The target is holo-[acyl-carrier-protein] synthase from Bacillota, the enzyme that attaches a phosphopantetheine arm to acyl carrier protein. The site spans helices, a strand and a loop, with aromatic and aliphatic side chains bordered by charged ones.

Target sequence: MNIDLVGVGTDIIEIARVQKAAANKQNSRFINRVFTENEISFCTARRNPWPSFAARFSAKEAVFKALGTGLTNWQEVEILNGGDKPPVVVLSGTAEQIARSLGIGKILVSVSHDKERAVAFAVAVGKEI

Starting minibinder, 63 residues: DDDFDAEIMYGQIDVYFDLGKLERAEELLKKLKEIEKNSKSKKKRKKAKKVIKYYYKQKKKRQ

Every structure and outcome here is a computed prediction, untested by experiment.

At the start, the binder's first helix sets Val15 and Leu19 against hydrophobic target residues, while its Tyr16, Lys21 and Arg24 make polar contacts. Each design is built from and compared with the baseline, meaning the best design so far.

Does the Y16S+K31S design bind the target less well than the starting baseline?

Prediction: Yes, far less well. Binder Tyr16 hydrogen-bonds to the target's Glu61 and Thr72 and rests against Trp74, whereas serine only grazes Trp74. Ser31, in the binder's second helix, meets target Leu71. Losing tyrosine's reach is the likelier cause, though the substitutions are not tested separately.

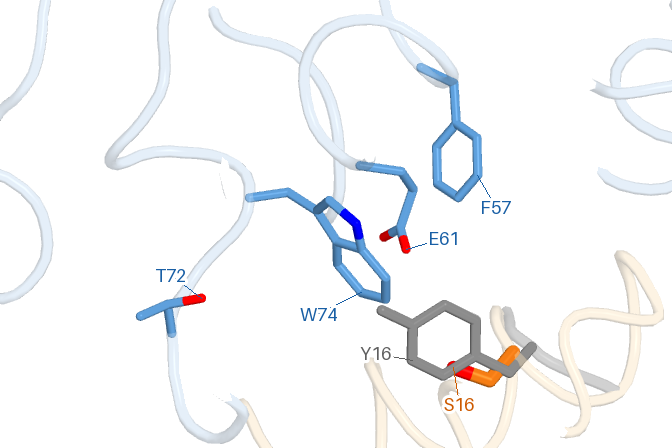
Y16S, with the old side chain gray, the new one orange, and target residues Phe57, Glu61, Thr72 and Trp74 blue. These views use one predicted model apiece and draw its polar contacts as dashes; the text counts only contacts that most of the models share.

Would Q12F+V15T be a step backward?

Prediction: No, more like standing still, so the baseline stays. Binder Phe12 gains contact with target Arg33 but gives up a hydrogen bond to the Thr72 backbone. Binder Thr15 trades the target's Val34 and Phe57 for hydrogen bonds to Asn27 and Arg33. Gains and losses may cancel.

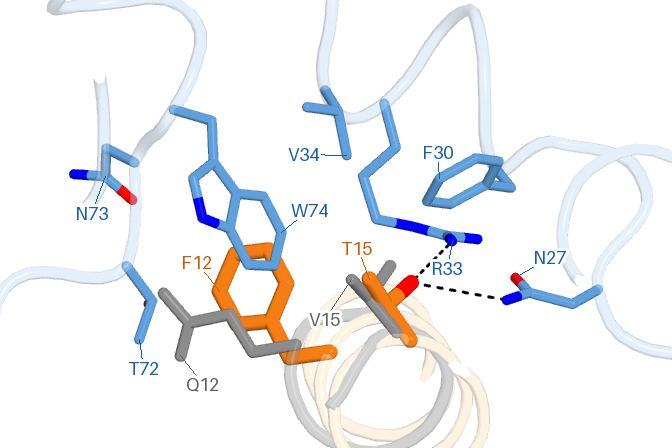
Q12F+V15T near target Asn27, Phe30, Arg33 and Trp74.

Can you tell me how binding shifts, if at all, with D14N+D18G+R24G?

Prediction: It shifts sharply downward, with no reliable bound arrangement. In the baseline, binder Asp14 and Arg24 form salt bridges with target Arg33 and Glu61, and binder Asp18 hydrogen-bonds to target Asn24 and Asn27. All three charges disappear, and two glycines may also loosen the helices.

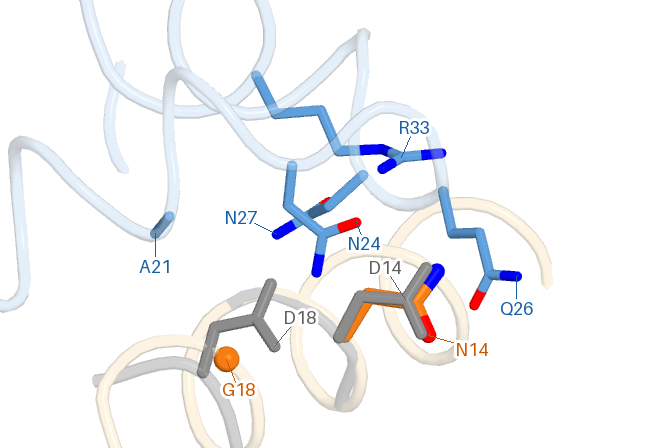
D14N+D18G near target Asn24, Asn27 and Arg33.

As we decide what to keep, should Q12L+L19F+K61T bind worse than the baseline?

Prediction: Yes, much worse, and its placement is uncertain. Binder Leu19 normally nestles among the target's Ile13, Arg17, Val18, Phe30 and Phe57, where a rigid ring may fit poorly. Binder Gln12 and Lys61, which hydrogen-bond to target Thr72 and Gln26, are also replaced, so blame is unclear.

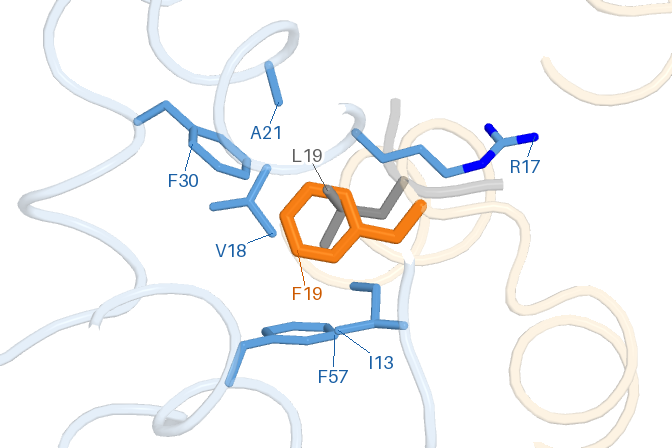
L19F among target Ile13, Val18, Phe30 and Phe57.

Does I8T+V15T bind less well than the baseline?

Prediction: No, far better, and it becomes the baseline. Binder Thr15 hydrogen-bonds to target Asn27 and Arg33 while still touching Phe30 and Trp74, plausibly because a hydroxyl and a methyl suit this mixed surface. Binder Ile8 only brushes the target, Thr8 makes no lasting contact, and the Gly11 backbone gains a bond to target Arg33. Since V15T brings no net gain alongside Q12F, neither substitution earns sole credit.

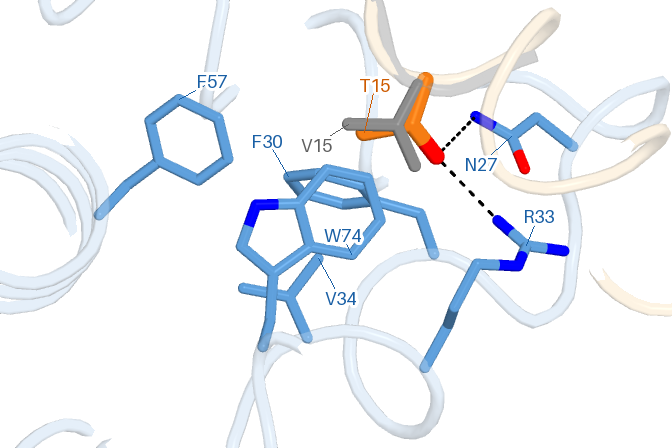
V15T near target Asn27, Phe30, Arg33 and Trp74.

Would G11D+Q12F+L19D set this binder back?

Prediction: Yes, binding worsens greatly, and no dependable complex emerges. Aspartate at binder position 19 would bring charge into a largely hydrophobic pocket. The other substitutions may disturb the binder's Gly11 bond to target Arg33 and its Gln12 packing against target Leu71 and Trp74.

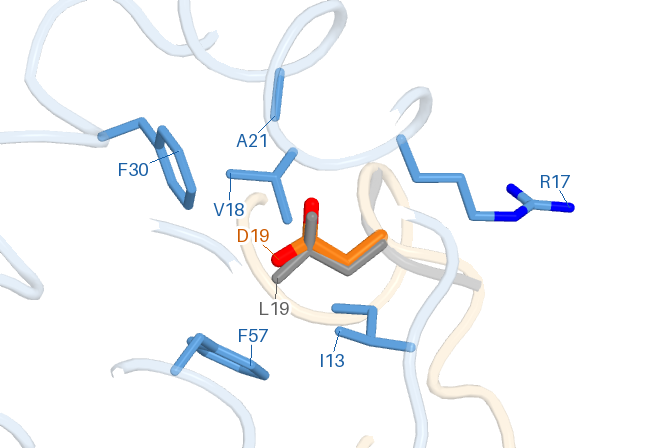
L19D, overlaid on the baseline pose, among target Ile13, Phe30 and Phe57.

How does binding shift, if at all, with L19K+K31L?

Prediction: It falls steeply, leaving the binder without a settled position. Binder Lys31 hardly reaches target Leu71, so suspicion falls on position 19, whose pocket seems no more welcoming to a positive charge than to a negative one.

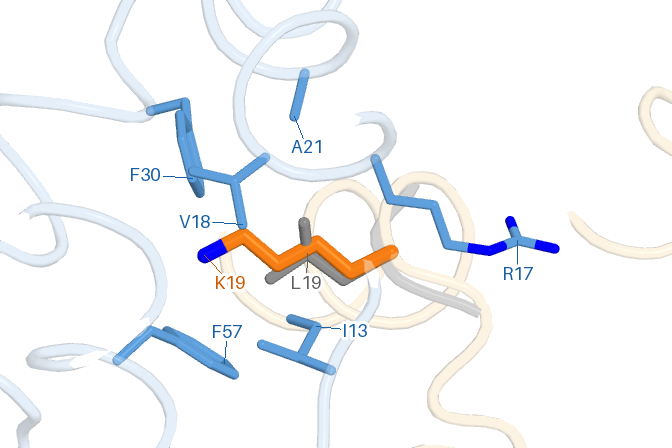
L19K, overlaid on the baseline pose, near target Arg17, Phe30 and Phe57.

Should we expect L19D+R24H to bind worse than the baseline?

Prediction: Yes, far worse, with no trustworthy pose. Besides charging position 19, this design replaces Arg24 in the binder's second helix. Histidine, shorter and mostly neutral, is probably a poor stand-in for its salt bridge to target Glu61.

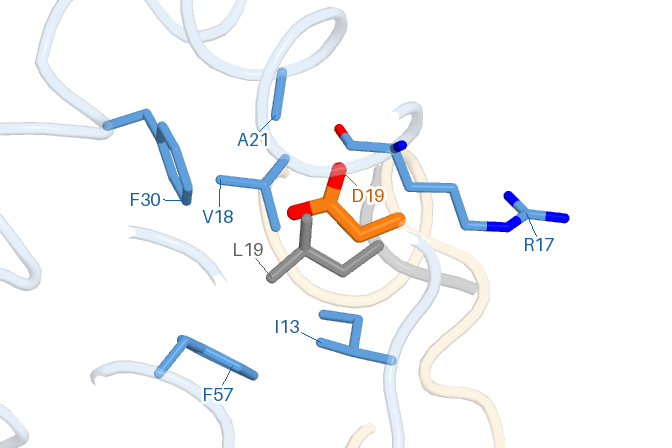
L19D, placed on the baseline pose, near target Ile13, Arg17 and Val18.

Does Q12W+L19E+G20D bind the target less well?

Prediction: Yes, much less well, and its contacts cannot be assigned. The binder gains acids at position 19 and at loop position 20, beside target Arg17. Burying glutamate is a plausible penalty, which leaves the effect of binder Trp12 unknown.

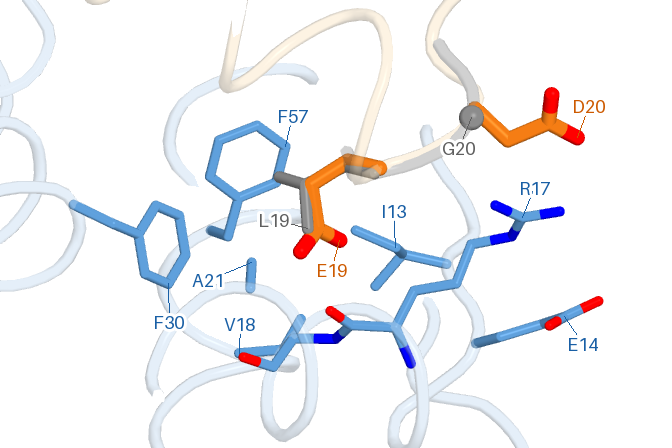
L19E+G20D, overlaid on the baseline pose, near target Glu14, Arg17 and Phe30.

Would L19Y+K21R be a step backward?

Prediction: Yes, a long one. Binder Tyr19 hydrogen-bonds to the target's Glu14 backbone but loses Phe30. In the binder's loop, Arg21 keeps lysine's salt bridge to target Asp11, adds one to Glu61 and leaves Ile13. The extra polar contacts apparently cannot repay the disturbed packing.

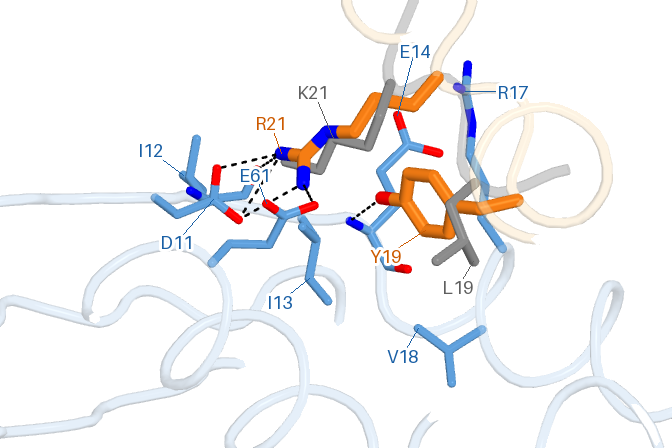
L19Y+K21R near target Asp11, Ile13, Glu14 and Glu61.

Which way, if any, does binding move with D3T+D14S?

Prediction: It moves downward. Binder position 3 has no steady target contact before or after, and Ser14 hydrogen-bonds to target Asn27, which Asp14 simply leans on. These contacts do not explain the decline.

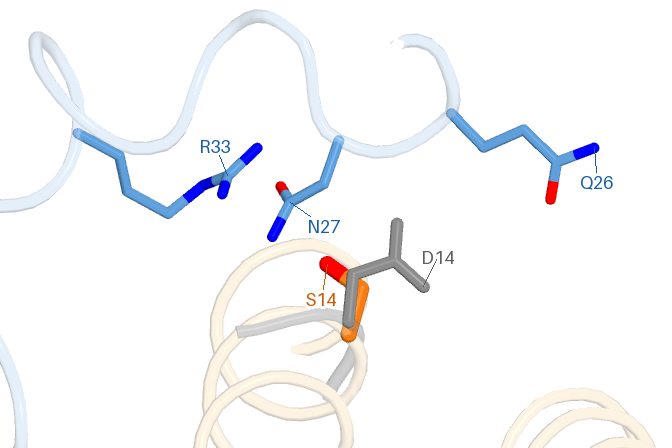
D14S beside target Gln26, Asn27 and Arg33.

In choosing designs to keep, should we expect worse binding from G11I+L19W?

Prediction: Yes, far worse. Binder Trp19 touches the same five target residues as leucine, and Ile11 lies against target Arg33 and Trp74 without glycine's backbone bond. The binder shifts, and its Thr15 loses the bond to target Asn27. Added bulk may be unseating the helix.

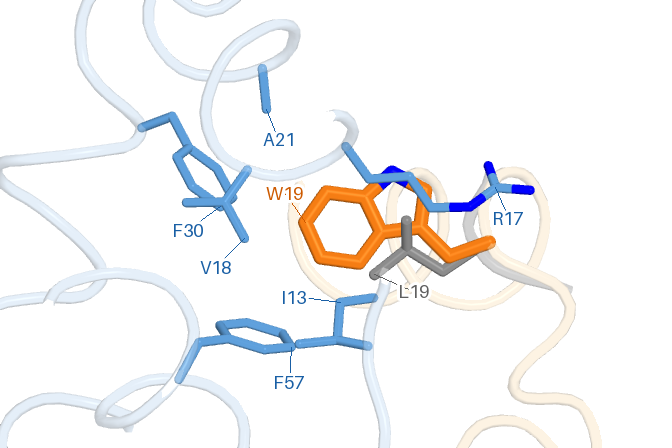
L19W among target Ile13, Phe30 and Phe57, with the old binder overlaid on the new pose.

Does D3H+D14H+K21M bind less well than the baseline?

Prediction: Yes, less well. The pose moves, binder His3 reaches target Leu71 and Ile98, and binder His14 meets target Arg33 instead of Asn27. Binder Met21 touches target Ile13 and Arg17 but lacks lysine's bonds to Asp11 and the Ile12 backbone. The new packing may be too little to offset the polar losses.

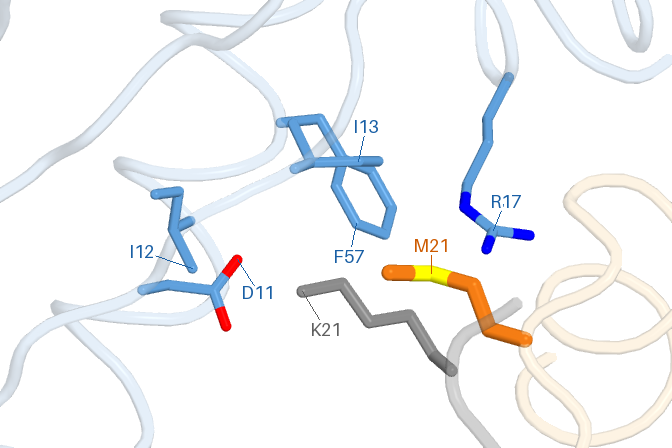
K21M near target Asp11, Ile12, Ile13 and Arg17.

Would D14G+D18H lose ground?

Prediction: Yes, binding worsens greatly. Binder Gly14 lets go of target Asn27, and binder His18 merely touches Asn27, where aspartate hydrogen-bonds to both it and Asn24. A thinner polar network and a more flexible helix could each contribute.

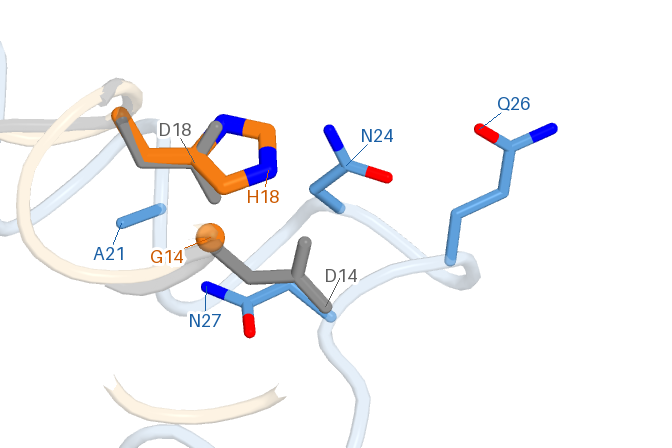
D14G+D18H near target Ala21, Asn24 and Asn27.

Can you say how binding shifts, if at all, with G11A+Q12T?

Prediction: It drops a long way. Binder Ala11 contacts target Arg33 without the backbone hydrogen bond, and the shorter Thr12 keeps target Trp74 but loses Leu71. Binder Tyr16 also parts from target Phe57 and Leu71, suggesting that small changes can unsettle nearby packing.

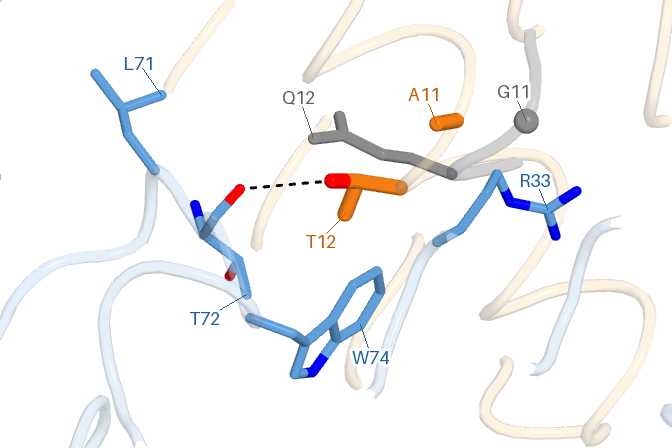
G11A+Q12T near target Arg33, Leu71 and Trp74.

Should T15V+L19K bind the target worse than the baseline?

Prediction: Yes, much worse, with no convincing placement. Valine cannot make binder Thr15's side-chain bonds to target Asn27 and Arg33. Yet the starting design docks with valine there, so the charge at binder position 19 more likely explains the lost pose.

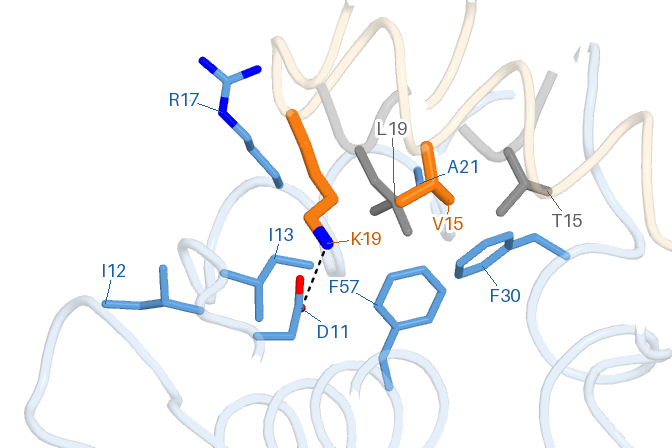
T15V+L19K near target Ile13, Arg17, Phe30 and Phe57.

Does D3Y+Q12W+K21L bind less well than the baseline?

Prediction: No, it binds better, and all three substitutions carry forward. Tyr3, in the binder's N-terminal loop, newly covers target Gly70, Leu71, Thr72, Thr94 and Ile98. Binder Trp12 adds target Phe64 to Leu71 and Trp74 and hydrogen-bonds to the Thr72 backbone. Binder Leu21 exchanges lysine's polar bonds for packing against target Arg17 and Phe57. The pose shifts, and broader hydrophobic burial probably helps, though no substitution is isolated.

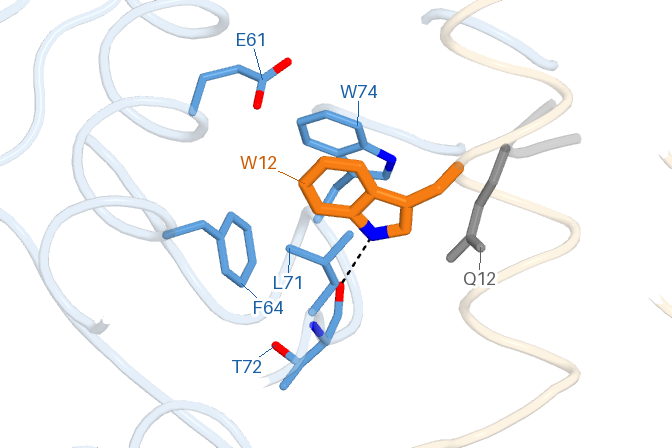
Q12W among target Phe64, Leu71, Thr72 and Trp74.

Would W12Q+T15I+Y16M be a step backward?

Prediction: Yes, a large one, and the bound arrangement becomes uncertain. The binder loses two rings that contact target Trp74, along with the hydroxyls of Thr15, bonded to target Arg33 and Trp74, and Tyr16, bonded to target Glu61. Earlier designs dock with Gln12, so that reversal is unlikely to be the whole story.

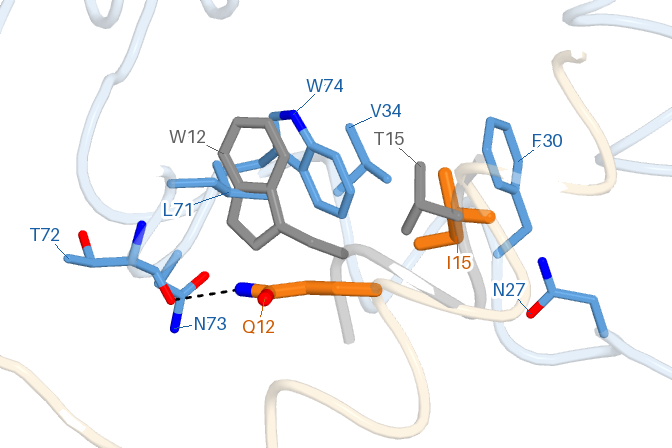
W12Q+T15I near target Phe30, Val34, Leu71 and Trp74.

The best design overall carries D3Y+I8T+Q12W+V15T+K21L. It is predicted to bind far better than the start, through a confidently modelled interface.

Final sequence: DDYFDAETMYGWIDTYFDLGLLERAEELLKKLKEIEKNSKSKKKRKKAKKVIKYYYKQKKKRQ

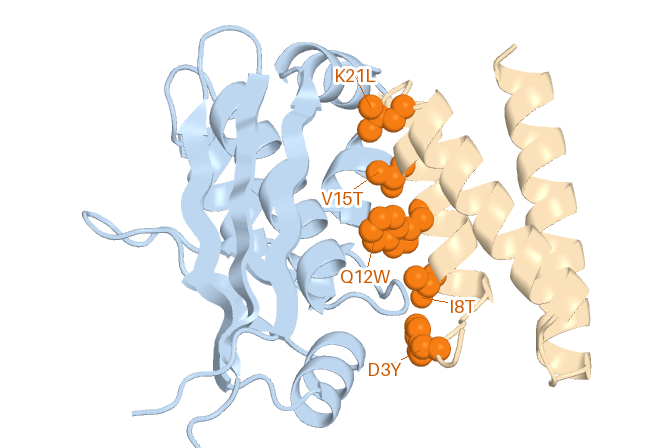
The final complex, with the target pale blue, the binder pale orange and side chains that differ from the start as orange spheres.

What, then, does this target want? The predictions favor an interface carried by the binder's first helix. Position 19 suits leucine, seated among target Ile13, Arg17, Val18, Phe30 and Phe57. Around target Trp74, they favor side chains that both pack and hydrogen-bond: Trp12 to the target's Thr72 backbone, Thr15 to its Arg33, and Tyr16 to its Glu61.

At the edges, the favored binder pairs Asp18 with target Arg33 and Arg24 with target Asp11 and Glu61, while its Tyr3, Thr8 and Leu21 extend the packing. The predictions disfavor designs with charged or aromatic residues at position 19, replacements for Gly11, Asp14 or Tyr16, or glycines in place of polar helical contacts. Because every design changes several residues, these preferences are best supported as combinations.